The target is a MoaD/ThiS family protein from an Anaerolineae bacterium.

Target sequence: MNPFHPFPQSVDSALLQVGVRMANAMHVRVRIFATLLRHVPDLRPGTFLDMDLPQGATILDLIQRLQLPVEEVKVAFVNGRSRPFDWPLQEGDEVGLFPAIAGG

Starting minibinder sequence: MSLFLVRADSSESGRRFAAMMDYADEQLRRGREPGDVLDSLAVIRASQPLTRRQRRIVRRAMRAVRREARRRARAA

Predicted starting complex, target first:
């Protein structure tokens, strides 16, 4: 994946509408907490953000897809349980992303 | 909503702690497995530089989760 994604995308809505490769996409819901919300200014606190990810995507992939600074995310919950960032996500997972309690 | 009086102090660190604890409590109230919530609290306790007060709050929360797990097992 090109980390410089300045080149998206003629028709991203077509990809979403077609449900491209239902077998290749999985759907997760994400809550973003505390100071991490500074990076997602259009998201209301306390709401879920629906995300489509490739099969096999990890928490780290989700963080990067959301364009959050990885170094600012310190804890991730998946379905109420803390998981390391290389944890593979599954269809229907609910993810919570939190910054460190201390520090920046 | 706070985790039943796990109120943030005025500091940013206190607010972050309260939010994390409130989320854990919410997961328990939503019916997530108490063992999963307990494991997450243990990870928070082990991996975060908590104040003495915050560590005490986590211990109390862990005891409450264990009590809830026993209640569910007896009701089954």
């Amino acid at each position: 994946m090109n980390p410089f994604h300045p080149f998206p995308q003629s028709v991203d809505s077509a990809l979403l509408q077609v449900g491209v490769r239902m077998a290749n996409a999985m759907h997760v819901r994400v809550r973003i907490f505390a100071t991490l919300l500074r990076h997602v200014p259009d998201l209301r606190p306390g709401t879920f953000l629906d995300m489509d990810l490739p099969q096999g995507a990890t928490i780290l992939d989700l963080i990067q897809r959301l364009q959050l600074p990885v170094e600012e995310v310190k804890v991730a919950f998946v379905n109420g349980r803390s998981r390391p960032f290389d944890w593979p996500l599954q269809e229907g997972d609910e993810v919570g992303l939190f910054p460190a309690i201390a520090g920046g | 909503m706070s985790l039943f009086l796990v109120r943030a102090d005025s500091s940013e660190s206190g607010r972050r702690f309260a939010a994390m604890m409130d989320y854990a409590d919410e997961q328990l109230r939503r019916g997530r497995e108490p063992g999963d919530v307990l494991d997450s609290l243990a990870v928070i306790r082990a991996s975060q530089p908590l104040t003495r007060r915050q560590r005490r709050i986590v211990r109390r929360a862990m005891r409450a989760v264990r009590r809830e797990a026993r209640r569910r097992a007896r009701a089954a």

All structures and outcomes here are computed predictions, and none has been tested in the laboratory.

The first step is Y23L/D39Q. In the binder's first helix, Tyr23 lies against target Arg31, Phe33, Phe77 and Phe98, while Asp39 in the second helix forms a salt bridge with target Arg81. The pair is expected to reduce affinity greatly, so the starting design remains the template for further substitutions. The variant cannot be placed reliably on the target. Losing a broad aromatic ring or a charge pair could each be costly, and this step cannot separate the two.

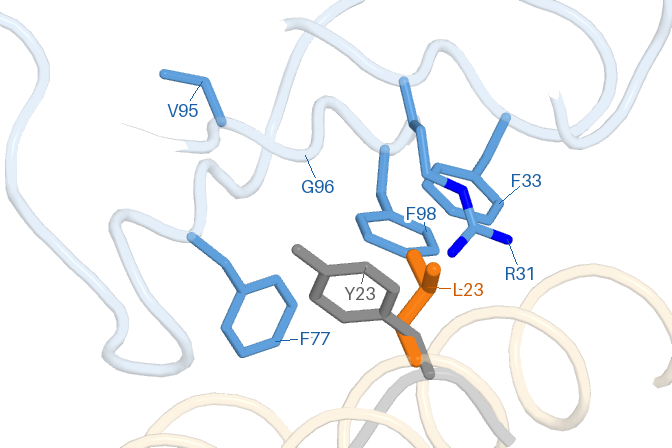
Y23L laid onto the earlier design's pose, with the old side chain gray, the new one orange and target residues, including Arg31, Phe33, Phe77 and Phe98, blue. In every panel, a dashed line is a polar contact in that particular model; the description keeps to bonds found in a majority of the models.

Next comes A19L/E26N, in the first helix. Binder Ala19 only grazes target Phe98, and Glu26 pairs with target Arg31. Affinity is expected to fall, and the template stands. No dependable binding geometry emerges; leucine may crowd the interface, or neutral asparagine may be a poor replacement for a salt bridge partner.

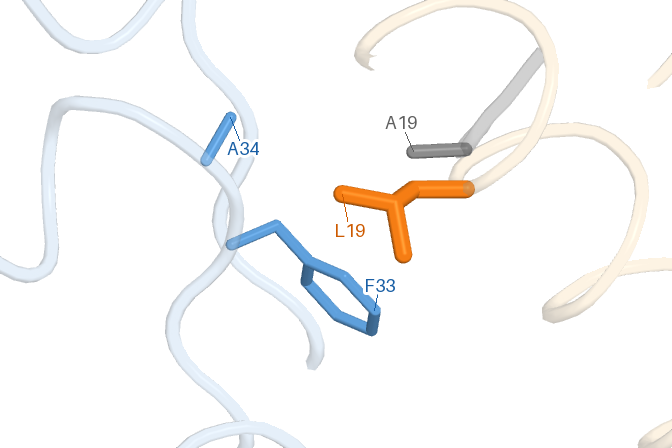
A19L beside target Phe33 and Ala34.

I44M/Q54V changes binder Ile44, which rests on target Phe77 from the second helix, and Gln54, which brushes target Ile101 from the third. This is expected to reduce affinity sharply, and neither substitution is kept. With the variant's placement uncertain, contacts cannot show which is responsible.

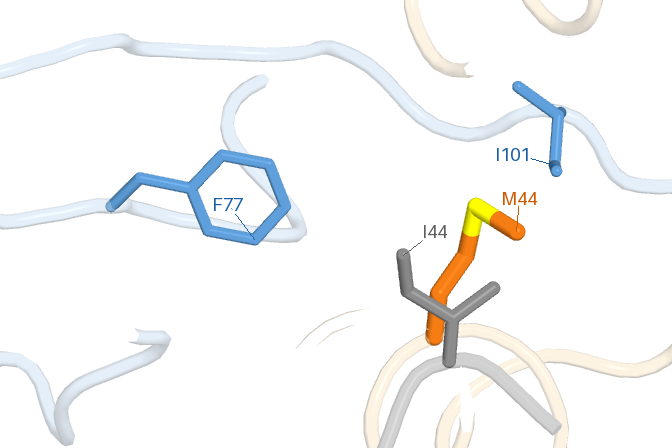
I44M with target Phe77 and Ile101.

In M20Y/R30K, the binder's Met20 starts out among target Val75, Phe77, Phe98 and Ile101, while its Arg30 pairs with target Glu94 but sits near the positive target Arg29. The step is expected to enhance affinity greatly, and both substitutions enter the template. Tyr20 retains the hydrophobic contacts and adds a hydrogen bond to the backbone of target Pro99. Lys30 keeps the salt bridge without the nearby like charge. Binder Tyr23 also gains contact with target Gly80, and binder Gln48 with target Lys74. A ring anchored by its hydroxyl, relief of repulsion, or both could account for the gain.

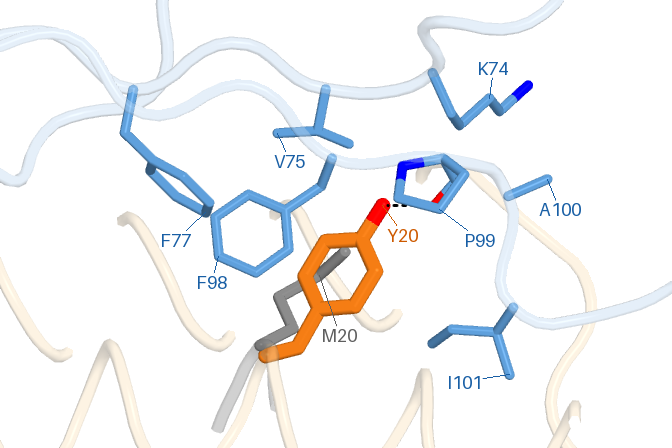
M20Y among target Val75, Phe77, Phe98, Pro99 and Ile101.

S40L replaces a second-helix serine that touches target Phe77 and hydrogen bonds to the backbone of target Gly80. Predicted affinity hardly moves, and the template keeps Ser40. Leucine contacts both target residues without the hydrogen bond, but binder Tyr23 and Gln27 lose target Gly80, and binder Asp36 stops packing against target Arg81. Its bulk may cost the neighbors as much as it contributes.

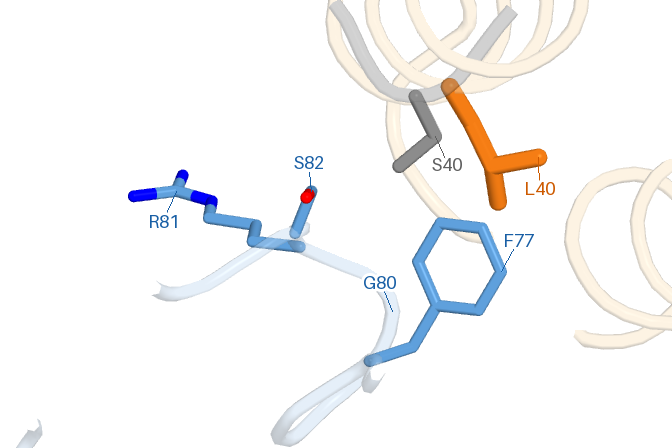
S40L near target Phe77, Gly80, Arg81 and Ser82.

The following step is S13W/D36Q. Binder Ser13 hydrogen bonds to the backbone of target Ile101, and binder Asp36 leans on target Arg81 in a salt bridge. Affinity is expected to stay about level, so the pair is set aside. Trp13 spreads over target Ile101, Ala102 and Gly103, bonding to the Gly103 backbone. Gln36 touches target Gly80 and Arg81 and bonds to the backbone of target Asn79. The new interactions may simply balance those given up.

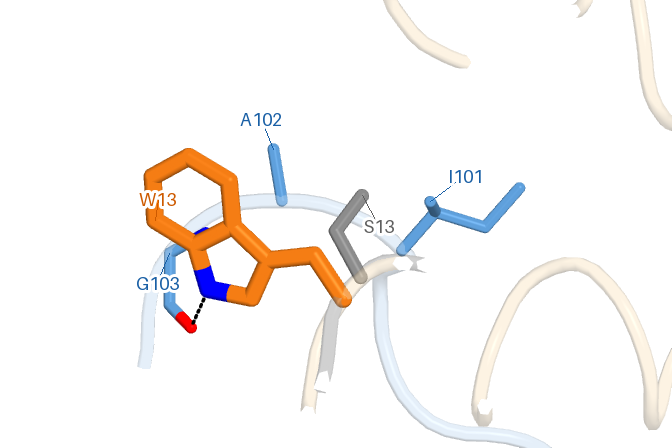
S13W alongside target Ile101, Ala102 and Gly103.

I44L exchanges the binder isoleucine lying on target Phe77 for its isomer. A large reduction in affinity is expected, and Ile44 stays. Leu44 meets target Ile101 instead of Phe77, while binder Tyr23 trades target Gly80 for Arg31. Since the two side chains are equal in size and similarly hydrophobic, the position of the branch probably decides the fit.

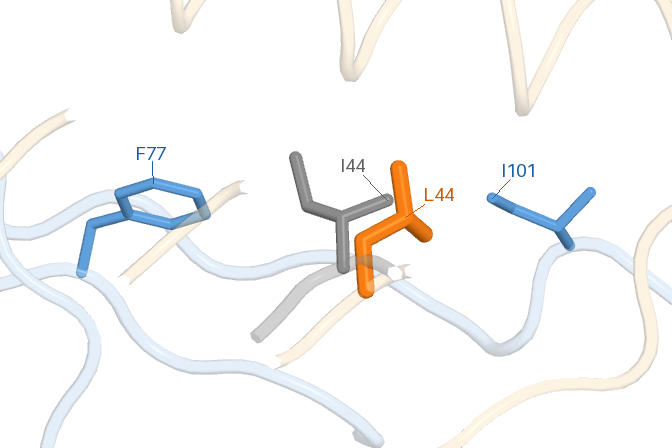
I44L with target Phe77 and Ile101.

E12L alters a first-helix glutamate in contact with target Thr35. It is expected to leave affinity essentially unchanged and is not adopted. Leu12 still reaches Thr35, although binder Ser13 loses its hydrogen bond to target Ile101. A negative charge at position 12 therefore seems dispensable.

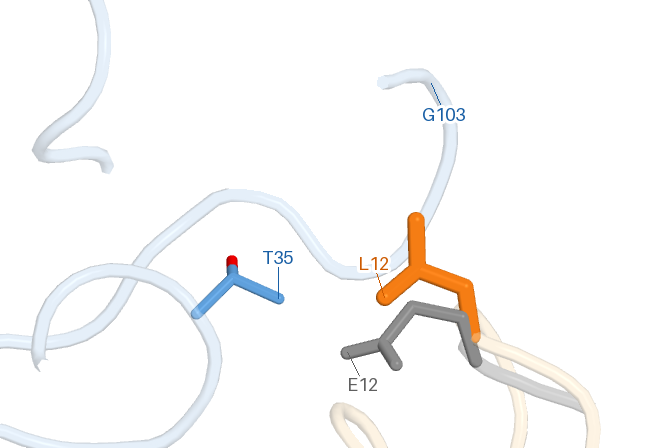
E12L near target Thr35 and Gly103.

E12F/I44V revisits binder Glu12, against target Thr35, and binder Ile44, against target Phe77. Together the substitutions are expected to reduce affinity, leaving the template as it is. Phe12 finds no lasting contact, and Val44 only skims target Phe77 and Ile101. Binder Arg16 gains a bond to the Ile101 backbone, but binder Tyr23 loses target Gly80. Valine is plausibly too short, though Phe12 may share the blame.

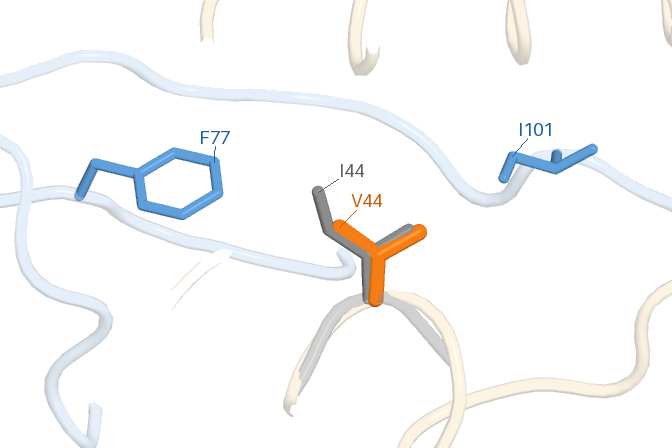
I44V with target Phe77 and Ile101.

R16Y/Y23F makes two changes in the first helix. Binder Arg16 lies along target Pro99 and Ile101 and hydrogen bonds to target Thr35 and the backbone of Ala100 and Gly103. Binder Tyr23 covers target Phe33, Phe77, Gly80 and Phe98. Predicted affinity drops steeply, and the pair is discarded. No trustworthy complex results. Tyrosine is unlikely to reproduce arginine's spread of hydrogen bonds, but the missing hydroxyl at position 23 could matter too.

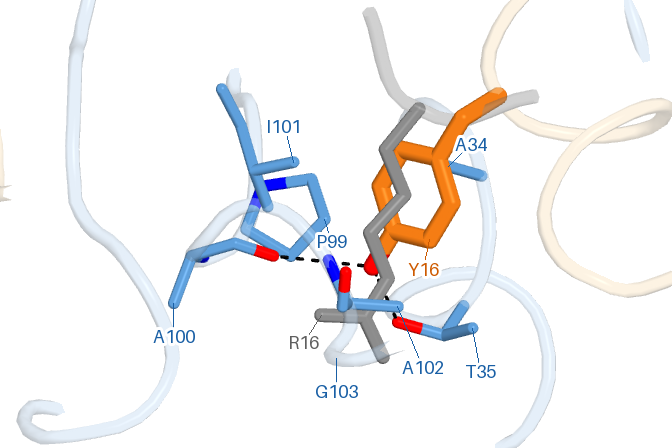
R16Y with target Thr35 and the loop from Pro99 to Gly103.

Y20R replaces the binder tyrosine that sits among target Val75, Phe77, Phe98 and Ile101 and bonds to the Pro99 backbone. This is expected to reduce affinity greatly, so Tyr20 remains. Arginine preserves the hydrogen bond but misses Phe77. Binder Tyr23, Val43 and Ile44 lose target Gly80, Ser82 and Phe77 respectively, although binder Glu12 gains a salt bridge to target Arg38. The hydrogen bond apparently cannot compensate for putting a flexible, charged chain on a hydrophobic patch.

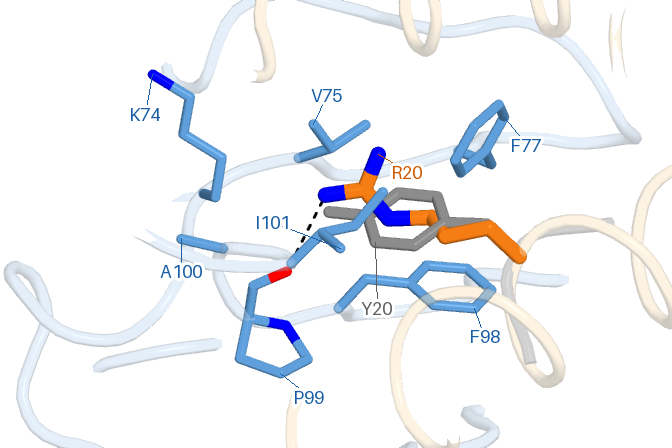
Y20R among target Val75, Phe77, Phe98, Pro99 and Ile101.

S40A removes the hydroxyl from binder Ser40, which touches target Phe77 and bonds to the Gly80 backbone. The substitution is expected to enhance affinity and joins the template. Ala40 keeps the Phe77 contact without the hydrogen bond, and binder Arg16 loses its bond to target Gly103. Serine's bond may not repay the cost of taking a hydroxyl out of water. Given that leucine brings no gain, this site seems to prefer a residue both nonpolar and small.

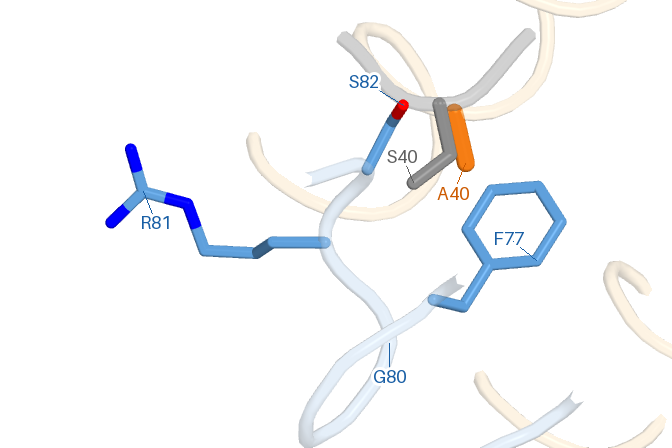
S40A near target Phe77, Gly80, Arg81 and Ser82.

D22N neutralizes a first-helix aspartate that has no persistent contact with the target. Little change in affinity is expected, and the template keeps Asp22. Asn22 makes no stable contact either, which probably explains the indifference.

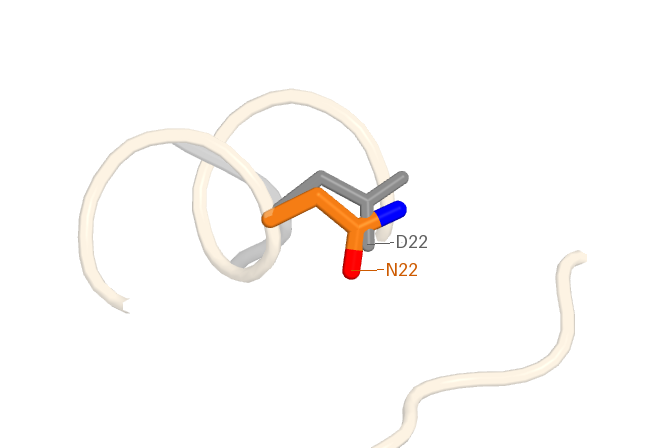
D22N, with no target residue near enough to draw.

Y20M restores the starting methionine in place of the tyrosine that contacts target Val75, Phe77, Phe98 and Ile101 and bonds to Pro99. The reversal is expected to reduce affinity sharply and is not kept. Met20 touches the same hydrophobic residues but cannot make the hydrogen bond. Binder Tyr23, Ile44 and Ser47 lose contacts with target Gly80, Phe77 and Lys74 respectively, while binder Val43 and Pro49 pick up target Val75 and Ala102. Because Lys30 stays in place, this step isolates the value of Tyr20. Taken with Y20R, it suggests that ring and hydroxyl work together.

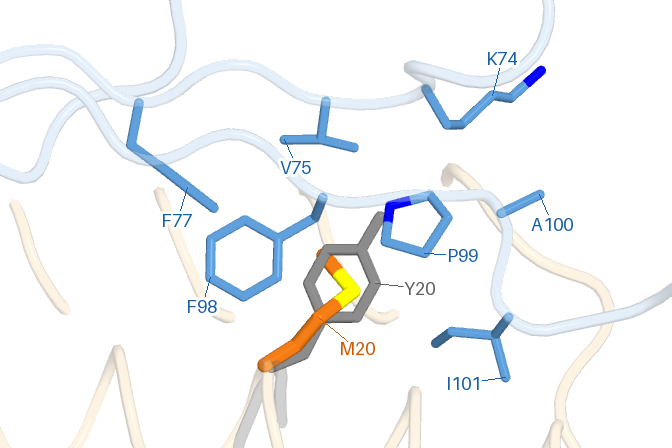
Y20M among target Val75, Phe77, Phe98, Pro99 and Ile101.

F17T swaps out a first-helix phenylalanine resting against target Ile101. Affinity is predicted to fall a long way, so Phe17 is retained. Thr17 scarcely reaches Ile101, suggesting that this hydrophobic loop residue needs more cover than a short, polar side chain offers.

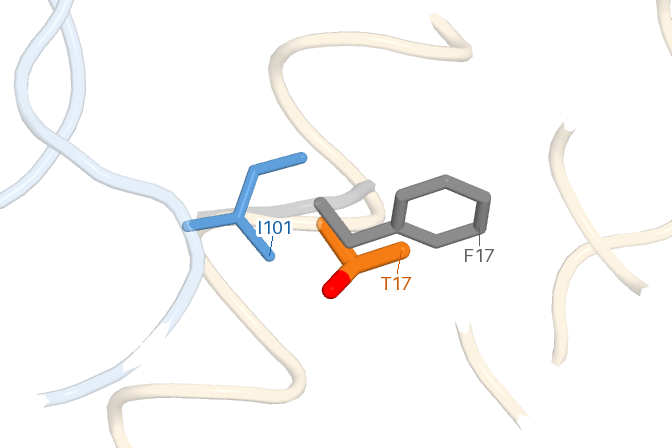
F17T beside target Ile101.

Y23A trims the binder tyrosine that spans target Phe33, Phe77, Gly80 and Phe98 and, in this template, bonds to the Gly80 backbone. It is expected to reduce affinity greatly, and the template is unchanged. Ala23 touches only Phe98, and binder Ile44 loses target Phe77. The tyrosine likely both covers the target's aromatic patch and steadies the packing nearby.

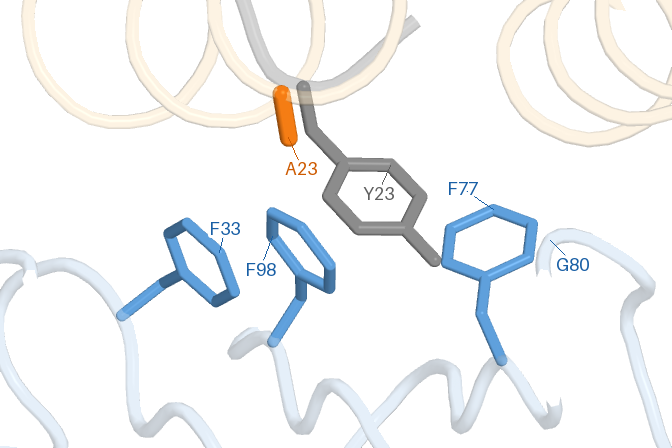
Y23A with target Phe33, Phe77, Gly80 and Phe98.

E12D/Q27F changes binder Glu12, next to target Thr35, and binder Gln27, next to target Gly80. A large loss of affinity is expected, and neither is carried forward. Both new residues keep those contacts, and Asp12 adds a salt bridge to target Arg38. However, binder Lys30 loses its salt bridge to target Glu94 and binder Tyr23 loses Gly80, among other shifts. The bulky Phe27 may disturb its neighbors, but its effect is not isolated.

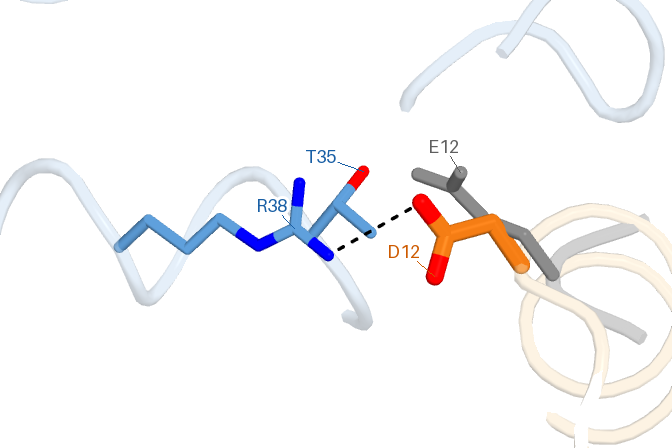
E12D near target Thr35 and Arg38.

L3F/A46D alters Leu3, near the binder's N-terminus, and Ala46, in its second helix, neither of which consistently touches the target. The pair is expected to enhance affinity and becomes part of the template. The new residues also lack stable target contacts. Binder Arg16 now packs against target Thr35 but also approaches the like-charged target Arg38, so the contacts do not explain the gain.

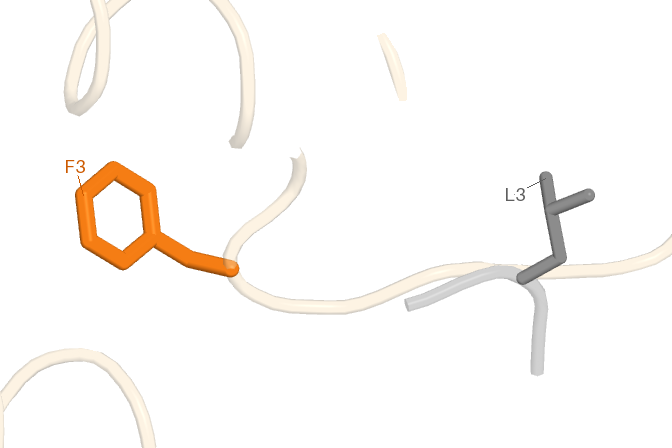
L3F, with the old binder laid onto the new pose and no target residue near enough to draw.

The best design overall carries L3F/M20Y/R30K/S40A/A46D. Its interface is modelled with confidence, and its predicted affinity is far above that of the starting design.

Final sequence: MSFFLVRADSSESGRRFAAYMDYADEQLRKGREPGDVLDALAVIRDSQPLTRRQRRIVRRAMRAVRREARRRARAA

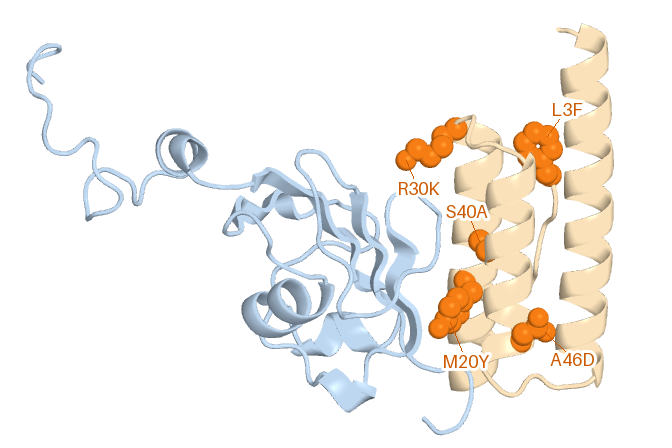
The whole final complex, with the target pale blue, the binder pale orange and side chains that differ from the start as orange spheres.

The predictions favor a binder that covers the target's hydrophobic strand residues Phe33, Val75, Phe77 and Phe98, along with loop residue Ile101. Binder tyrosines at 20 and 23 carry this interface, each combining ring packing with a hydrogen bond to the target backbone. They are supported by a large hydrophobic residue such as phenylalanine at 17, the particular shape of isoleucine at 44 and a small nonpolar residue at 40. At the rim, the best design keeps binder Arg16 bonded to target Thr35 and Ala100, binder Glu26 paired with target Arg31, and binder Lys30 and Arg32 paired with target Glu94, though none is tested alone. Binder positions 12 and 22 each tolerate a neutral replacement. The predictions disfavor methionine or arginine at 20, shrinking the rings at 17 or 23, and reshaping the side chain at 44, even by a substitution as conservative as leucine.